Target, a bacterial DUF4157 domain-containing protein: MIIVLHALLKNTKISAITLFPLIILRTRALRSDSELITHEKIHLRQQLELLIVFFYIWYVVEYYYHFFRLKNPYKAYKAISFEREAYAMEHDPNYLATRKLWSFWNYMG

Starting design, a 72-residue minibinder: SIFEEAAARRRAKGEKVAESGLERIVLEQLFIIMEFLRRQGISEEILVEILEASIEAMSSPEFKQMEEDVAN

Folding the sequences together gives this model.
């Protein structure tokens, strides 16, 4: 379910967050950004298959692992397996129909 | 009290009170996140909106499909 909560995100650089079962957008205009929406829908599937809690734990562990290696917050963020999957496949609106369970595993490393 | 309010709304709609494992996980994480956001100064109005949207989403056909996928 997609909702717009500008007040939640207005003081951040974040355009959207996925909080299972919600996709929360900063602005109404972002509803038309199909790649952003697909990106966040991939995160819904990742959260579901990891029972939500393990997704957040793994996300934080991977972030700091890459942050220690790369010493750059943006590069660390982009190196996270969940984000690499989402960015690689956000252009394909049909990806979610054929996505295999645990597909983020292919982006580890 | 937020969970009590959510349960009362579900009873008012005539829904079964029994929660699935996925619904329980969502509600537990929602509680933690809402407490975190409250500490960050997020208004109660915004927190209620997040809670209401989450409850509505858990009644959707998409969510029920996800429940079936997890059960299998």
């Amino acid at each position: 379910m997609i909702i717009v909560l500008h007040a939640l995100l207005k003081n951040t650089k974040i355009s959207a967050i996925t909080l299972f079962p919600l996709i929360i957008l900063r602005t109404r205009a972002l509803r038309s950004d199909s790649e952003l929406i697909t990106h966040e829908k991939i995160h819904l599937r990742q959260q579901l298959e990891l029972l939500i809690v393990f997704f957040y734990i793994w996300y934080v562990v991977e972030y700091y692992y890459h942050f220690f290696r790369l010493k750059n917050p943006y590069k660390a963020y982009k190196a996270i397996s969940f984000e690499r999957e989402a960015y690689a496949m956000e252009h394909d609106p049909n990806y979610l129909a054929t996505r295999k369970l645990w597909s983020f595993w292919n982006y580890m490393g | 009290s937020i969970f009590e309010e959510a349960a009362a709304r579900r009873r008012a709609k005539g829904e079964k009170v029994a929660e699935s494992g996925l619904e329980r996980i969502v509600l537990e994480q929602l509680f933690i996140i809402m407490e975190f956001l409250r500490r960050q100064g997020i208004s109660e109005e915004i927190l209620v909106e997040i809670l209401e949207a989450s409850i509505e989403a858990m009644s959707s056909p998409e969510f029920k499909q996800m429940e079936e996928d997890v059960a299998n």

The site was largely hydrophobic. Binder helix 3 lay against target Met1, Ile3, Leu5, Ala7, Pro21 and Leu22, with binder Leu37 and Ile42 covering target Leu8. Helices 2 and 4 shared target Phe20 and Leu48, and helix 2 also reached Leu19, Leu51, Ile52 and Val53.

All structures and binding effects were computed, not measured. Each step made substitutions in the best binder so far, called the reference, and was compared with it.

## Step 1: positions 37 and 53

The substitutions p.Leu37Phe and p.Ala53Glu left predicted binding about the same, and neither was kept. Phe37 covered target Leu8 as leucine had. Glu53 retained alanine's contacts with target Ile3 and Leu22 and also reached Met1, suggesting room for a longer side chain.

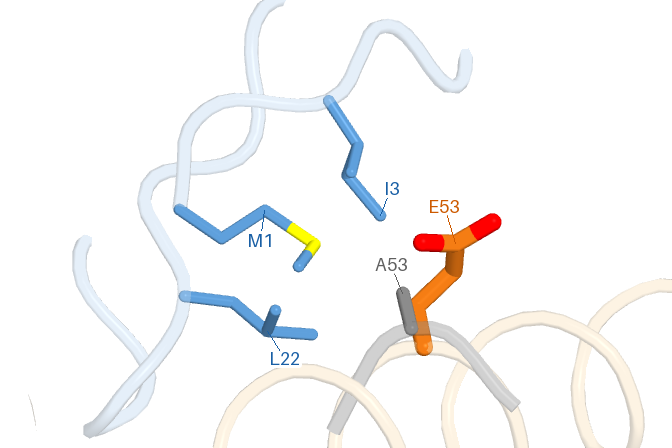
The p.Ala53Glu substitution, with the old side chain in gray, the new one in orange, and target Met1, Ile3 and Leu22 in blue. Dashes in these pictures mark polar contacts in a single prediction; a bond that most other predictions lack is treated as absent in the text.

## Step 2: positions 50 and 63

With p.Ile50Ala and p.Phe63Gly, computed binding went down. Ile50 had rested on target Leu5, and Phe63 on target Phe20 and Pro21. The variant could not be placed reliably, but removing hydrophobic bulk from two helices was a plausible cause.

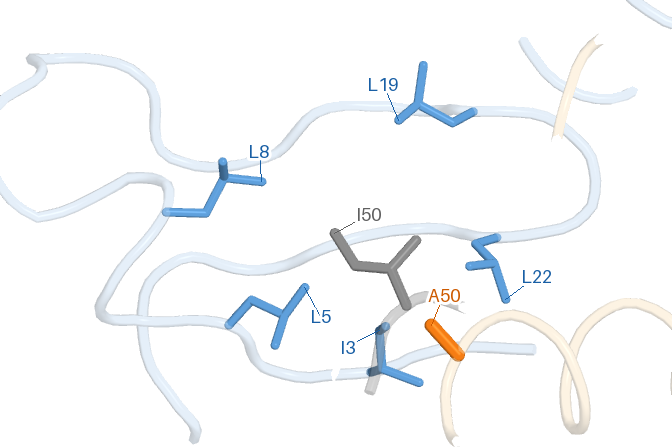
The p.Ile50Ala substitution near target Leu5, Leu8, Leu19 and Leu22.

## Step 3: positions 42 and 63

Combining p.Ile42Ala and p.Phe63Tyr made no clear difference to the prediction, so the reference stood. Ala42 gave up the loop's contact with target Leu8. Tyr63 stayed on target Phe20 but left Pro21, while binder Gln29 gained target Tyr56. The lost contacts appeared dispensable or compensated.

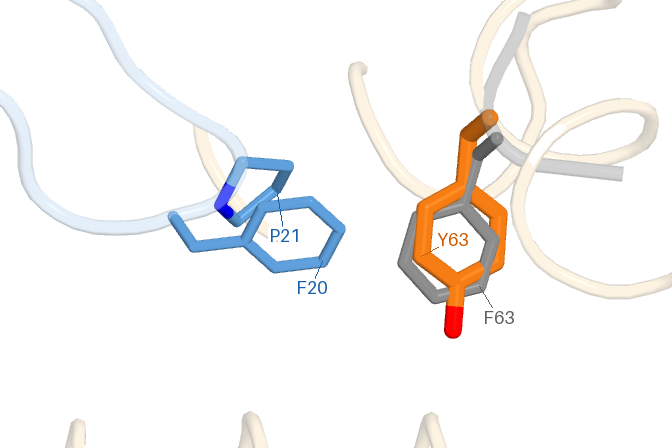
The p.Phe63Tyr substitution beside target Phe20 and Pro21.

## Step 4: positions 49 and 57

The variant carrying p.Glu49Leu and p.Ala57Phe was expected to be a weaker binder. Glu49 had touched target Leu5, and Ala57 had sat against target Met1 and Pro21. A phenyl ring may not have fitted the space of a methyl group, although no dependable model of the complex emerged.

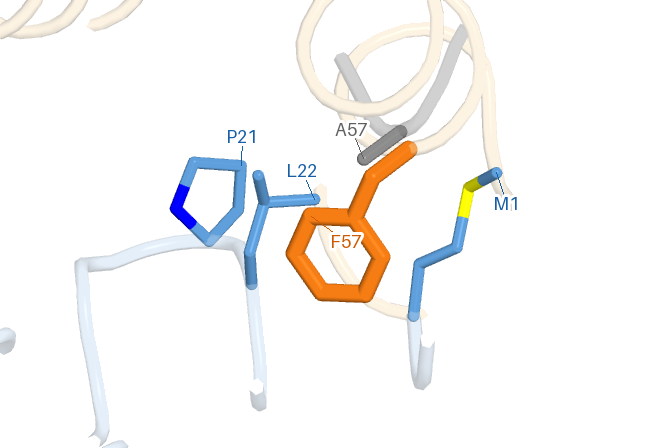
The p.Ala57Phe substitution laid onto the reference pose, with target Met1, Pro21 and Leu22.

## Step 5: positions 49 and 57

Predicted binding was weaker with p.Glu49Lys and p.Ala57Met. These reversed the charge beside target Leu5 and added bulk against target Met1 and Pro21. The binder's placement was uncertain, and either substitution could have been responsible.

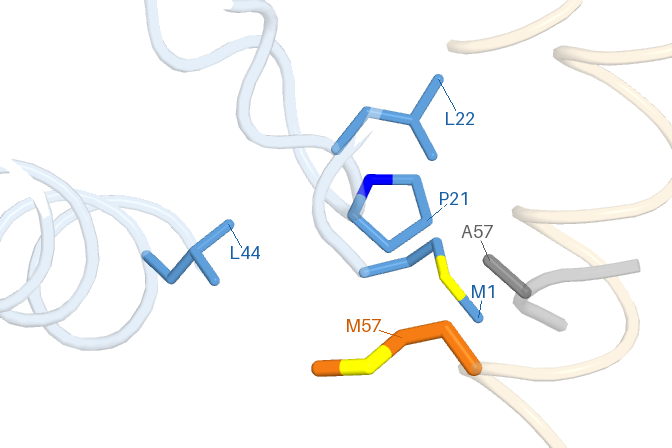
The p.Ala57Met substitution with target Met1, Pro21, Leu22 and Leu44.

## Step 6: positions 57 and 63

The pair p.Ala57Met and p.Phe63Met came out behind in the prediction. Both original residues had touched target Pro21, and the new contacts could not be established. Crowding at position 57 would fit this and the previous two steps, but losing the aromatic ring on target Phe20 may also have mattered.

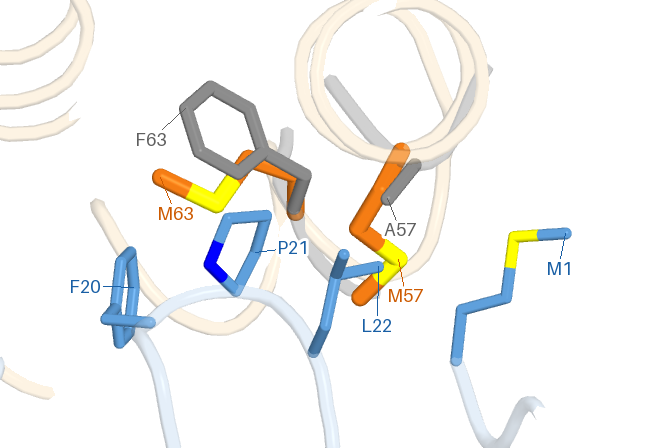
The p.Ala57Met and p.Phe63Met substitutions with target Met1, Phe20, Pro21 and Leu22.

## Step 7: positions 54 and 63

After p.Ser54Leu and p.Phe63Leu, the design was predicted to bind worse. Ser54 had only grazed target Pro21 and Leu22, while Phe63 had covered target Phe20 and Pro21. Reshaping both side chains may have spoiled the fit around this loop, but the modelled arrangement was too uncertain to tell.

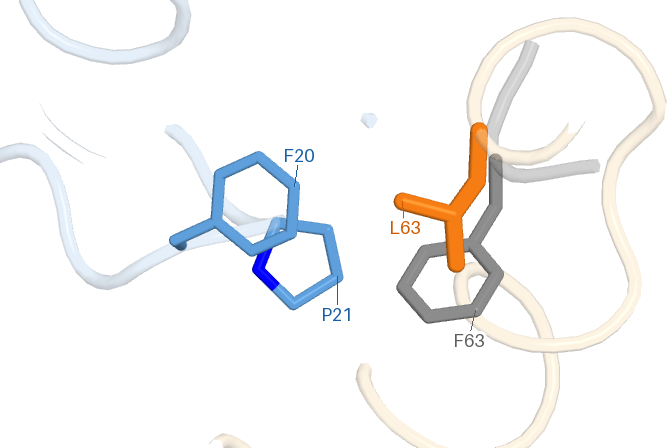
The p.Phe63Leu substitution beside target Phe20 and Pro21.

## Step 8: positions 22 and 33

Computed binding held level with p.Leu22Ile and p.Ile33Leu, which were not retained. Binder Leu22 had contacted target Phe20 and Leu48, whereas isoleucine only brushed Leu48. Leu33 preserved the contact with target Leu19, and binder Ser54 settled onto target Pro21 and Leu22, possibly offsetting the loss.

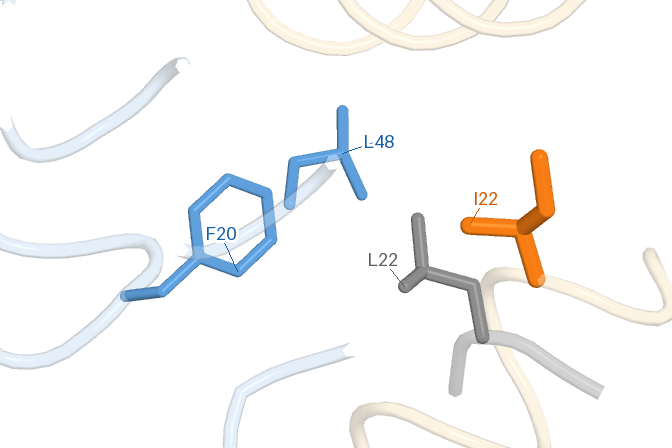
The binder's p.Leu22Ile substitution near target Phe20 and Leu48.

## Step 9: positions 46 and 63

Introducing p.Ile46Phe and p.Phe63Trp weakened predicted binding. Ile46 had lain against target Ala7, and Phe63 against target Phe20 and Pro21. Either larger ring may have been hard to accommodate, though there was no trustworthy pose to confirm this.

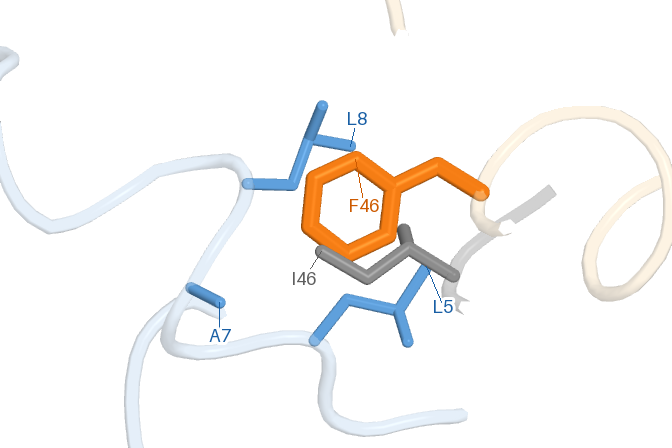
The p.Ile46Phe substitution with target Leu5, Ala7 and Leu8.

## Step 10: positions 22 and 53

The variant with p.Leu22Met and p.Ala53Ser was predicted to bind about as well as the starting design, which remained the reference. Met22 kept target Leu48 but lost Phe20, and Ser53 kept target Ile3 and Leu22. Together with steps 1 and 8, this suggested that both binder positions were tolerant.

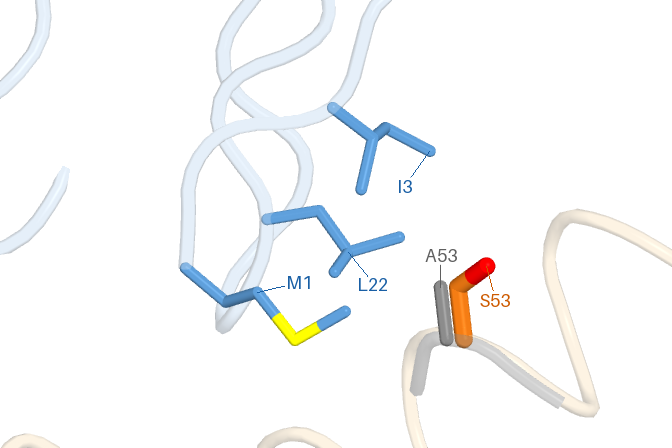
The p.Ala53Ser substitution with target Met1, Ile3 and Leu22.

## Step 11: positions 26 and 67

With p.Val26Tyr and p.Glu67Phe, computed binding went up sharply, and the variant became the reference. Val26 had touched only target Phe20. Tyr26 added Leu48, Leu51 and Ile52, along with a hydrogen bond to the Leu48 backbone. Glu67 had made no consistent contact, whereas Phe67 lay against target Phe20 and Leu48, both of which binder Leu22 released.

The two rings probably buried this hydrophobic patch more fully, but the step did not separate their contributions.

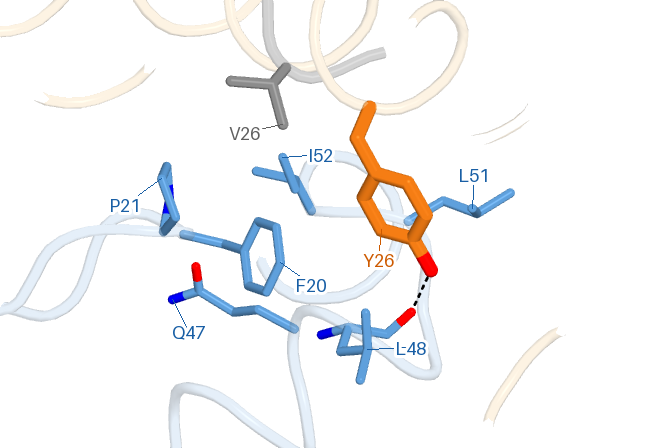
The p.Val26Tyr substitution among target Phe20, Leu48, Leu51 and Ile52.

## Step 12: positions 29 and 70

Predicted binding was stronger with p.Gln29Asn and p.Val70Met, and both were carried forward. The shorter Asn29 kept target Leu51, Ile52 and Val53, and the longer, more flexible Met70 kept target Leu48. Binder Glu56 regained a contact with target Met1. With so little change in partners, the contacts did not clearly explain the gain.

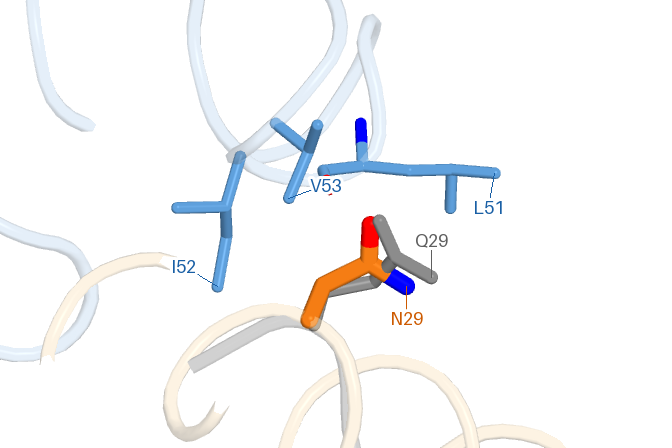
The p.Gln29Asn substitution beside target Leu51, Ile52 and Val53.

## Step 13: positions 42 and 63

The pair p.Ile42Leu and p.Phe63Leu came out about even in the prediction and was not adopted. Leu42 still covered target Leu8. Leu63 kept target Phe20 but lost Pro21, and binder Met58 gained a contact with Phe20. Leucine's acceptability at position 63 pointed to p.Ser54Leu as the liability in step 7, although the reference had since changed.

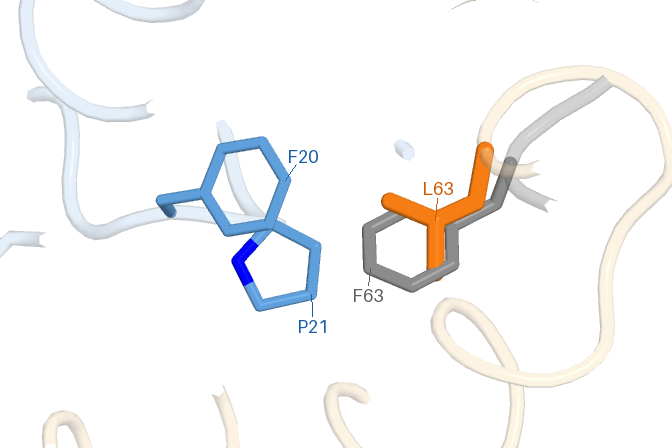
The p.Phe63Leu substitution with target Phe20 and Pro21.

## Step 14: positions 26 and 63

The reversion p.Tyr26Val, together with p.Phe63Tyr, was expected to give a much stronger binder, and this became the reference. Val26 kept target Phe20 and Ile52 but gave up Leu51 and Leu48, including the hydrogen bond. Tyr63 preserved the ring's packing on target Phe20 and Pro21 and added hydrogen bonds to the backbone of Met1 and Pro21, which phenylalanine's side chain could not make.

Those bonds may have anchored helix 4. They were absent in step 3, where tyrosine accompanied no gain, so any benefit apparently depended on the surrounding residues. The reversion also suggested, without proving it, that Phe67 had mattered in step 11.

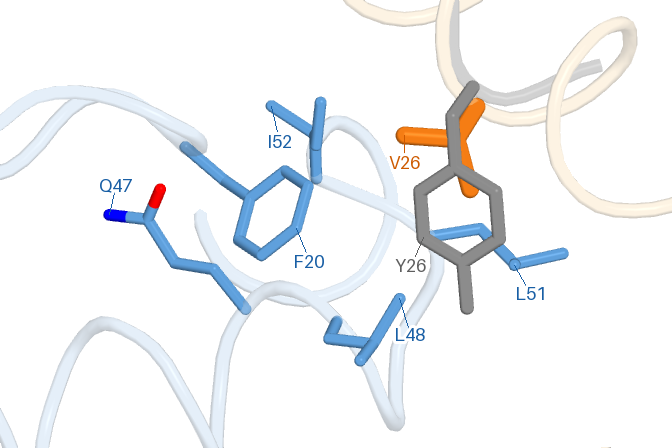
The p.Tyr26Val substitution among target Phe20, Leu48, Leu51 and Ile52.

## Step 15: positions 29 and 63

Computed binding went down with p.Asn29Glu and p.Tyr63Thr. Glu29 gained a hydrogen bond to the backbone of target Val53 but lost Leu51, and it placed a charge beside nonpolar residues. Thr63 touched only target Phe20, losing the Pro21 packing and both backbone hydrogen bonds. Its hydroxyl presumably lacked the reach of tyrosine's.

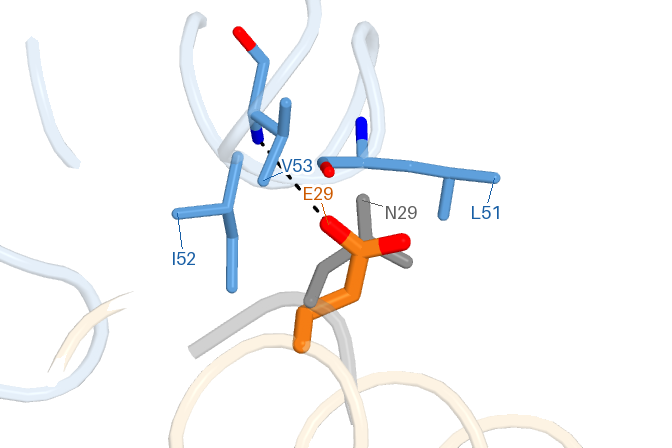
The p.Asn29Glu substitution beside target Leu51, Ile52 and Val53.

## Step 16: positions 54 and 70

The design bearing p.Ser54Leu and p.Met70Val was predicted to bind far worse. Leu54 added target Leu22 to serine's contact with Pro21, but binder Ile50 lost target Leu22 and Ile24, and binder Met58 lost Pro21. The larger residue may have displaced its neighbours. Val70 kept target Leu48 but no longer reached target Glu49, which could also have contributed.

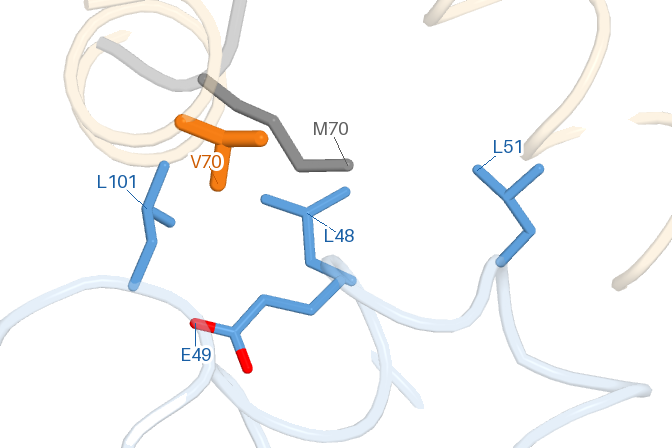
The p.Met70Val substitution with target Leu48, Glu49, Leu51 and Leu101.

## Step 17: positions 26 and 54

Together, p.Val26Ile and p.Ser54Met came out far behind in the prediction. Ile26 added target Leu48 and Leu51 to valine's contacts, while Met54 exchanged target Pro21 for Leu19 and Leu22. Binder Ile50 again lost target Leu22 and Ile24, supporting the inference that bulk at position 54 disturbed the seating of helix 3.

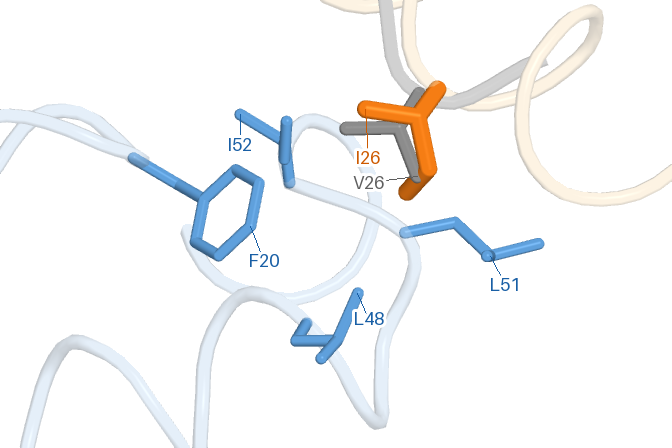
The p.Val26Ile substitution among target Phe20, Leu48, Leu51 and Ile52.

## Step 18: positions 33 and 49

With p.Ile33Trp and p.Glu49Arg, predicted binding was much weaker. Ile33 had bridged target Leu19, Val53 and Tyr56. Trp33 formed a hydrogen bond to Tyr56 but lost Val53, and nearby binder Asn29, Leu30 and Ile32 also lost contacts, as though the indole had shifted helix 2. Arg49 only skimmed target Leu5, where glutamate had rested.

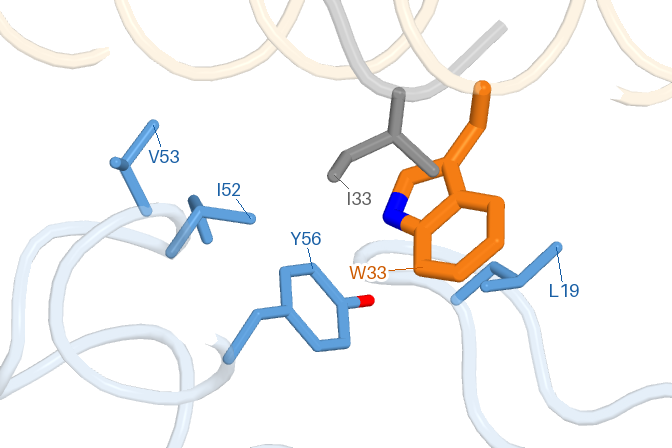
The p.Ile33Trp substitution with target Leu19, Ile52, Val53 and Tyr56.

## Step 19: positions 33 and 50

After p.Ile33Val and p.Ile50Tyr, computed binding fell steeply. The smaller Val33 kept only target Tyr56. Tyr50 touched target Leu19 and Leu22 and hydrogen-bonded to the backbone of Leu19 and Phe20, but abandoned isoleucine's contacts with Leu5 and Ile24. The new bonds apparently did not make up for the hydrophobic packing lost at the two positions.

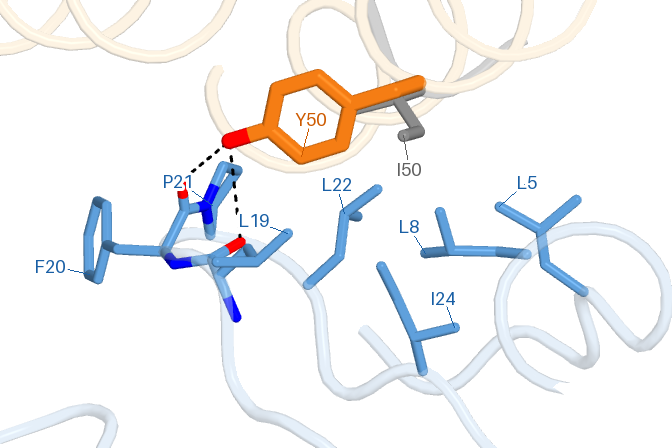
The p.Ile50Tyr substitution among target Leu5, Leu19, Phe20, Leu22 and Ile24.

## Final design and interface preferences

The best design was the reference from step 14: SIFEEAAARRRAKGEKVAESGLERIVLENLFIIMEFLRRQGISEEILVEILEASIEAMSSPEYKQMFEDMAN

It carried p.Gln29Asn, p.Phe63Tyr, p.Glu67Phe and p.Val70Met. Its interface was modelled with confidence, and it was predicted to bind far better than the starting design.

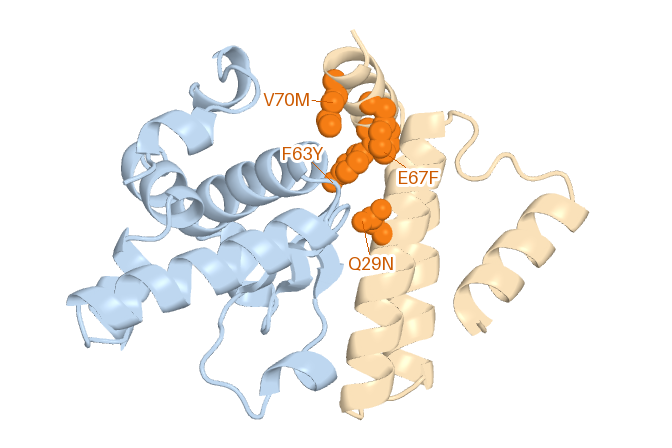
The final complex, with the target in pale blue, the binder in pale orange and the side chains that differ from the start as orange spheres.

The predictions favored aromatic residues on helix 4 around target Phe20: Phe67 bridging to target Leu48, and Tyr63 combining ring packing with hydrogen bonds to the backbone of target Met1 and Pro21. They also favored Met70 on target Leu48 and Glu49, together with the short, neutral Asn29 on target Leu51 and Val53. Branched aliphatic residues carried much of the remaining interface, with Val26 on target Phe20 and Ile52, Ile33 on target Leu19, Val53 and Tyr56, and Ile50 on target Leu5, Leu22 and Ile24. Beside target Pro21, the small Ser54 and Ala57 were preferred.

Because substitutions came in pairs, these individual preferences remained inferences. Binder positions 22, 37, 42 and 53 tolerated the changes tried, whereas every variant that enlarged position 54 or 57, resized Ile33 or Ile50, or replaced binder Glu49 had weaker predicted binding. The predictions favored new hydrogen bonds where the surrounding hydrophobic packing was preserved, and disfavored those gained at its expense.